Student: The target is an acyl carrier protein from Bacillales: MSTLEAYNMAFRNGLELEDDVVLEEMKLGESTEWDSIGHMTLIAEIEDAFDVYIDSDEMTEFHSYQSGIALLQRLGVDIQS

The starting antibody Fv, with heavy (HC) and light (LC) chains each numbered sequentially, is: VH: QVQLQQPGAEVVKPGASVRLSCKASGYDFTRFAINWVKQRPGQGLEWIGNIDPEDGDTNHNEKFKSKATLTADTSSSTAYMQLSSLTSDDSAVYYCARQKRKTYAMSYWGQGTTLTVSS VL: DVQMTQSPASLSVSVGETVTITCRASENIDNKLAWYQQKQGKSPQLLVYAASNLHAGVPSRFSGSGSGTQYSLKINSLQSEDFGSYYCQHTYTDDFTFGSGTKLEIK

Every structure and effect here is a computed prediction, not a measurement.

Would LC L54I + LC A56L be preferred over the starting design for engaging the target?

Tutor: Yes, it is predicted to bind far better, and it becomes the parent sequence. Both swaps sit in CDR-L2. LC A56 only grazes the target's M1 and A49, whereas leucine reaches target T3 and F50. At LC 54, isoleucine loosens leucine's contact with target M1. The added nonpolar packing at LC 56 is the likelier source of the gain, though the swaps come together.

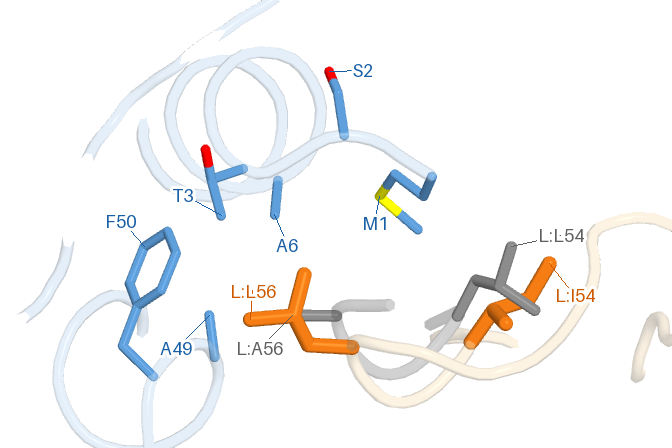
LC L54I + LC A56L near target M1, T3, A49 and F50, with old side chains gray, new ones orange and target residues blue. Each close-up shows one of several predicted models, with close polar atoms joined by dashes; the text goes by what most predictions agree on, which may be fewer bonds.

Student: Would replacing the parent sequence with the LC I54M mutant improve our hit?

Tutor: No, it's a lateral change in the predictions, so isoleucine stays. Both side chains just brush target M1, and methionine's extra reach finds nothing more to hold.

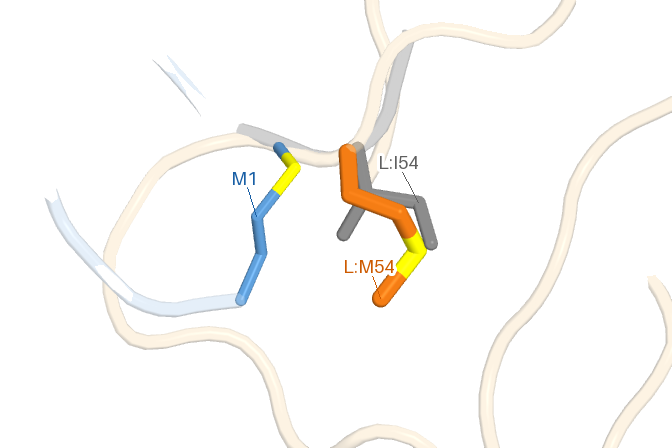
LC I54M beside target M1.

Student: Verdict on HC F32H + HC K100M?

Tutor: Strongly detrimental, as modelled. In the parent sequence, HC F32 in CDR-H1 rests against target D51, V52 and Y53. HC K100 in CDR-H3 forms a salt bridge with target D51 and a hydrogen bond to the backbone of D48. Methionine can make neither bond, and histidine is more polar than phenylalanine. The mutant has no reliable placement on the target, so those explanations remain inferences.

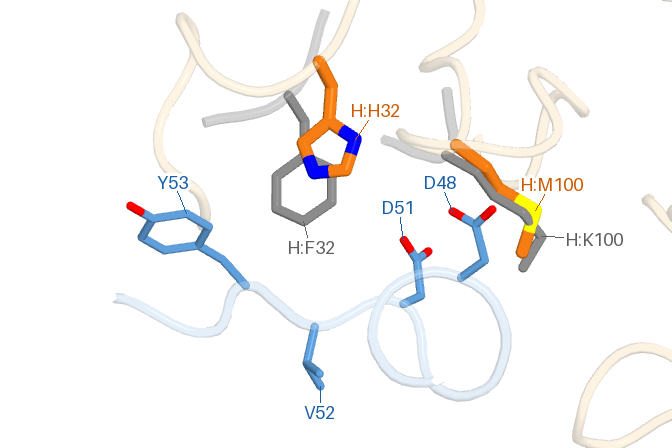
HC F32H + HC K100M with target D48, D51, V52 and Y53.

Student: What is the predicted binding consequence of HC K100N + HC T103K?

Tutor: Decline, and the predicted drop is large. Asparagine lacks the charge and reach that HC K100 uses at target D51. HC T103, also in CDR-H3, gives up a hydroxyl suited to its hydrogen bond with target D48. The mutant's position is too uncertain to read new contacts, but a lysine three residues along evidently doesn't compensate.

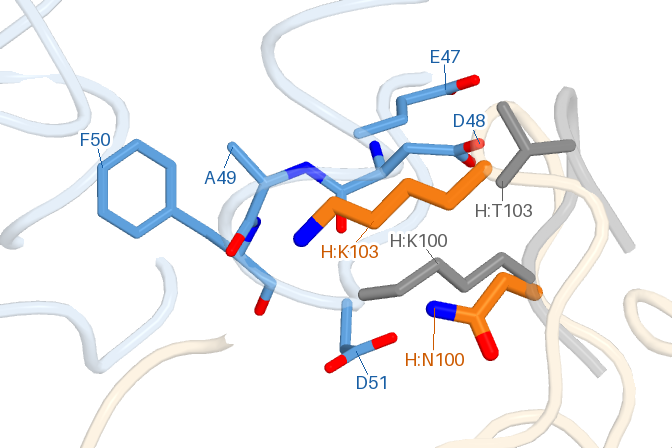
HC K100N + HC T103K laid onto the parent sequence's pose, near target E47, D48 and D51.

Student: Is HC S107H + LC Y49R predicted to be affinity-enhancing, affinity-reducing or neutral?

Tutor: Sharply affinity-reducing, by prediction. HC S107 in CDR-H3 hydrogen-bonds to target D51, and the framework residue LC Y49 lies against target D48. Histidine may crowd the serine's spot, while arginine removes a flat aromatic surface. No dependable complex emerges to tell these possibilities apart.

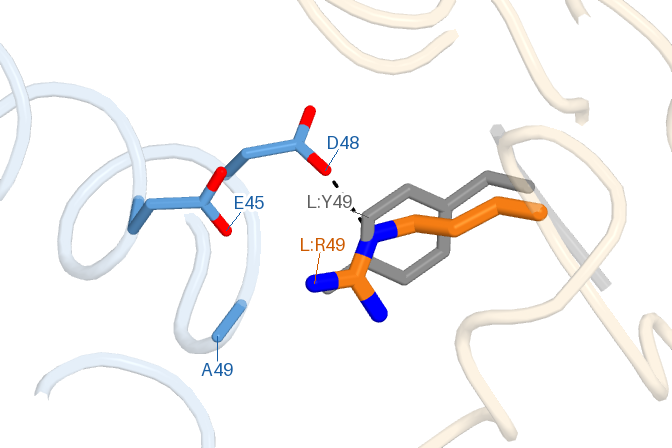
LC Y49R near target E45, D48 and A49.

Student: Relative to the parent sequence, would LC Y49R + LC L56F be expected to raise or lower binding?

Tutor: Lower it, most likely, and the computed drop is large. LC R49 gains a salt bridge to target D48, and LC F56 touches target T3 and F50 as leucine does. But HC R101 loses its salt bridge to target E47, and both it and HC K102 lose backbone hydrogen bonds to D48. The new contacts, including backbone bonds from the LC to target M1, apparently don't repay that disturbance of CDR-H3.

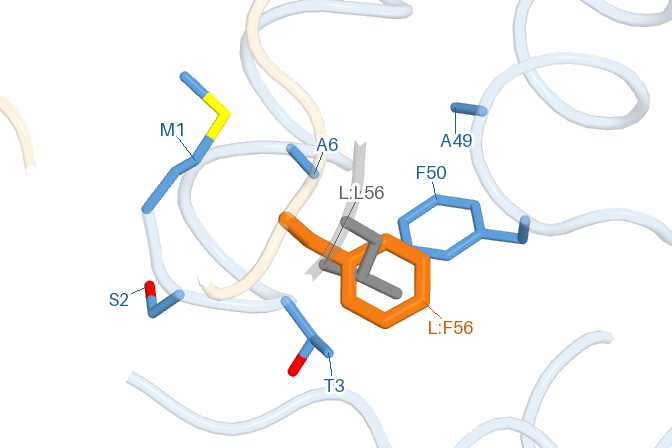
LC L56F near target M1, T3, A49 and F50.

Student: Would HC F32I + LC H55M be preferred over the parent sequence?

Tutor: No, the parent sequence is predicted to bind far better. Isoleucine keeps none of HC F32's steady contact with target D51, V52 and Y53, which suggests the ring's reach matters. LC 55, in CDR-L2, only skims target D51 with either residue. HC R98 also trades a hydrogen bond to that aspartate's backbone for a salt bridge, and LC Y49 comes away from target D48.

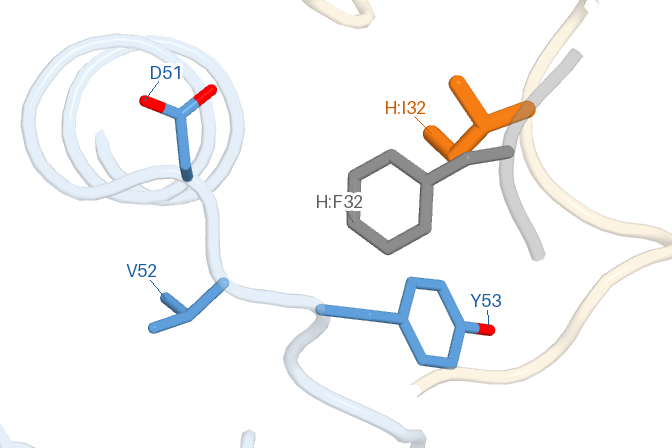
HC F32I beside target D51, V52 and Y53.

Student: Would moving to LC L56M improve our hit?

Tutor: No, it's a predicted setback. Methionine meets target T3 and F50 just as leucine does, so the contacts don't explain the loss. Perhaps branched leucine fits this patch more snugly than a flexible, unbranched chain.

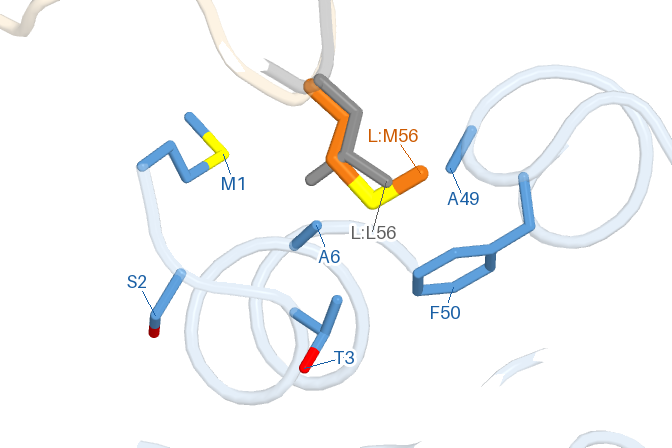
LC L56M near target T3, A6 and F50.

Student: Verdict on HC R31H + LC I54P?

Tutor: Beneficial in the predictions, so this is the new parent sequence. HC 31, in CDR-H1, leans on target Y53 with either residue. Where LC I54 hardly reaches target M1, proline nestles against M1 and M9, and neighbouring LC N53 now meets M9 too. Proline may hold CDR-L2 in a helpful shape, although neither swap appears alone.

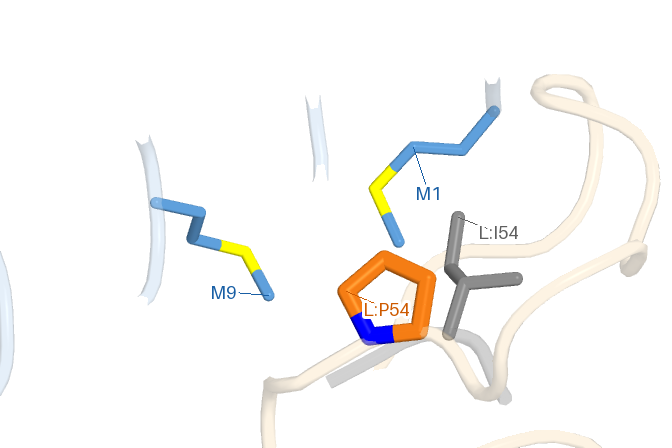
LC I54P with target M1 and M9.

Student: A verdict on the modelled binding consequence of HC T103W?

Tutor: Improvement, as computed, and the swap is carried forward. Threonine bonds only to target D48. Tryptophan gives up the side-chain hydrogen bond there but keeps the backbone one, lies against target D48 and E45, and hydrogen-bonds to E45. HC K102 gains contact with E45 as well. A broad ring with an NH donor plausibly suits this acidic helix surface.

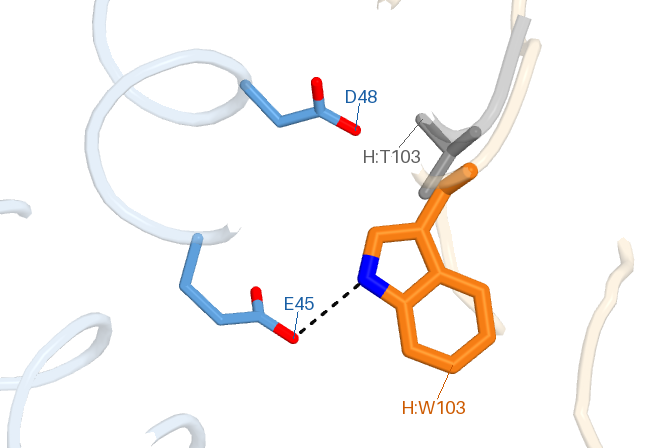
HC T103W with target E45 and D48.

Student: How do the predictions classify LC P54K: affinity-enhancing, affinity-reducing or neutral?

Tutor: Strongly affinity-reducing, as modelled. Proline's packing on target M1 gives way to a backbone hydrogen bond with target N13. LC N53 leaves target M9, HC K102 loses its contact with target E45, and HC W103 its hydrogen bond there. A charged side chain may suit this methionine-rich corner poorly, and losing proline may let the interface shift.

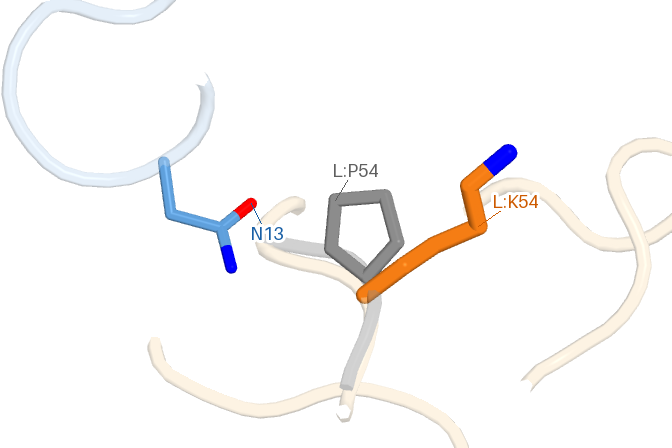
LC P54K near target N13, with the old binder laid onto the new pose.

Student: Would HC S107A + LC L56K be expected to raise or lower binding?

Tutor: Lower it, most likely, going by the prediction. Alanine lacks the hydroxyl through which HC S107 bonds to target D51. LC K56 abandons leucine's packing on target T3 and F50 for a salt bridge with D51 and a hydrogen bond to F50's backbone. HC R98 loses its bond to D51's backbone, and HC W103 its packing on target E45. Either swap could be responsible.

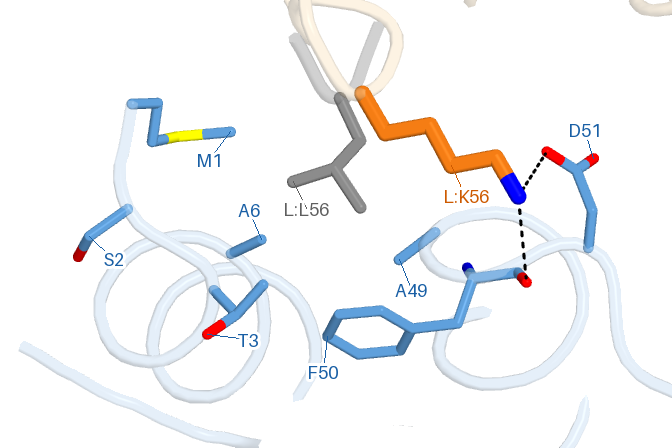
LC L56K near target T3, F50 and D51.

Student: Would HC R101G be preferred for engaging the target?

Tutor: No, the parent sequence is expected to bind far better. This CDR-H3 arginine forms a salt bridge with target E47, lies on Y53 and bonds through its backbone to D48. Glycine retains just a faint touch on E47, and the antibody sits differently. That suggests the arginine helps fix the whole orientation.

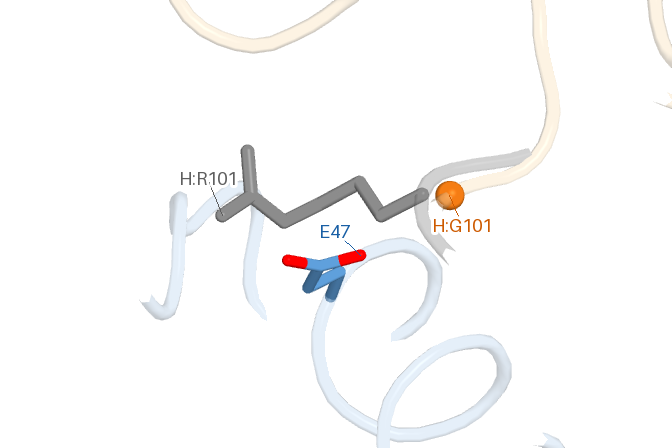
HC R101G near target E47, with the old binder laid onto the new pose.

Student: Would switching to HC Y104R + HC Y108N improve our hit?

Tutor: No, the predicted change is lateral, and both tyrosines stay. In CDR-H3, HC 104 scarcely meets target D48 with either residue, so the added charge finds no partner. Asparagine drops HC Y108's contact with target D51, apparently at little cost, unless the swaps offset each other.

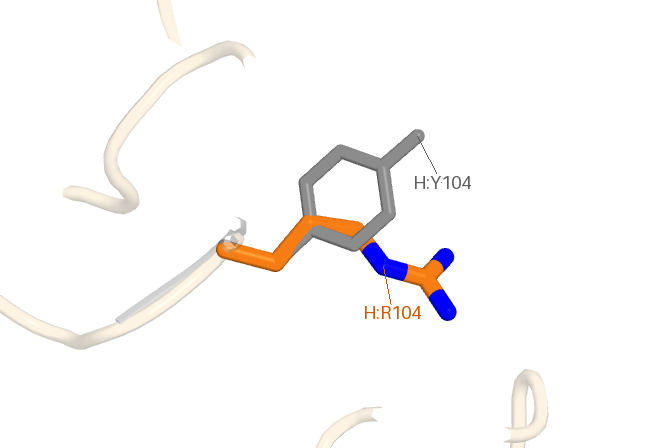
HC Y104R, with no target residue close enough to draw.

Student: Verdict on HC F32H + HC W103T?

Tutor: Heavily detrimental, as modelled. HC F32 now rests on target V52, a contact histidine fails to hold. Threonine restores its side-chain bond to target D48 but surrenders tryptophan's hold on E45. HC K102 also leaves E45, and LC N53 loses a hydrogen bond to target N13. The reversal undoes an earlier gain, and the histidine may add to the loss.

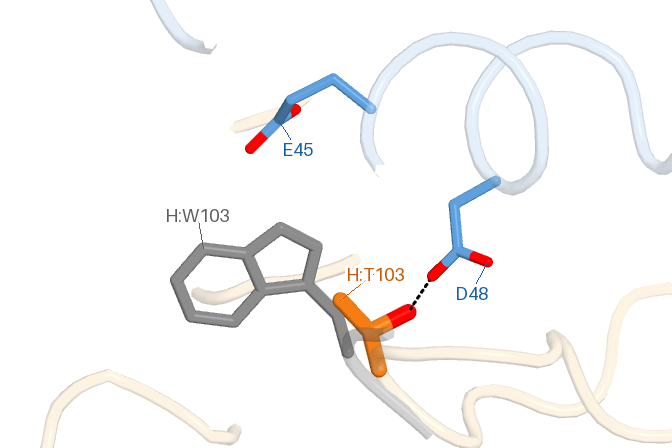
HC W103T with target E45 and D48.

Student: Which design comes out best overall?

Tutor: The one carrying HC R31H + HC T103W + LC L54P + LC A56L. It is predicted to bind far better than the start, with a confidently modelled interface: VH: QVQLQQPGAEVVKPGASVRLSCKASGYDFTHFAINWVKQRPGQGLEWIGNIDPEDGDTNHNEKFKSKATLTADTSSSTAYMQLSSLTSDDSAVYYCARQKRKWYAMSYWGQGTTLTVSS VL: DVQMTQSPASLSVSVGETVTITCRASENIDNKLAWYQQKQGKSPQLLVYAASNPHLGVPSRFSGSGSGTQYSLKINSLQSEDFGSYYCQHTYTDDFTFGSGTKLEIK

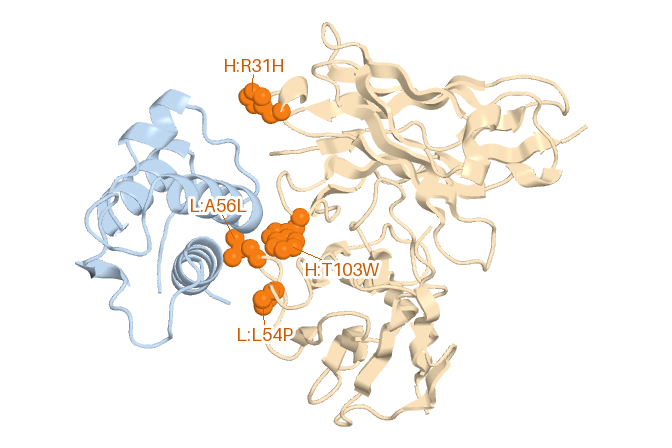
The final complex, with the target pale blue, the binder pale orange and side chains that differ from the start as orange spheres.

Student: What does this target want from a binder?

Tutor: The predictions favor a CDR-H3 that grips the target's acidic E45, E47, D48 and D51. That means long, positive side chains at HC 100 and 101, tryptophan at HC 103, and hydrogen bonds from HC R98, K102 and S107. Around that core they favor packing: HC F32 on target V52, LC Y49 on D48, LC P54 on M1, and LC L56 on T3 and F50. The evidence is firmest for HC R101, HC W103, LC P54 and LC L56, where single swaps isolate the effect. HC 104 and 108 look more tolerant.

Avoid stripping the charge from HC 100 or 101, replacing HC F32, or adding positive charge just because the target is acidic. Mutants with arginine at LC 49 or lysine at LC 54 or 56 all have weaker predicted binding, even when they gain a salt bridge.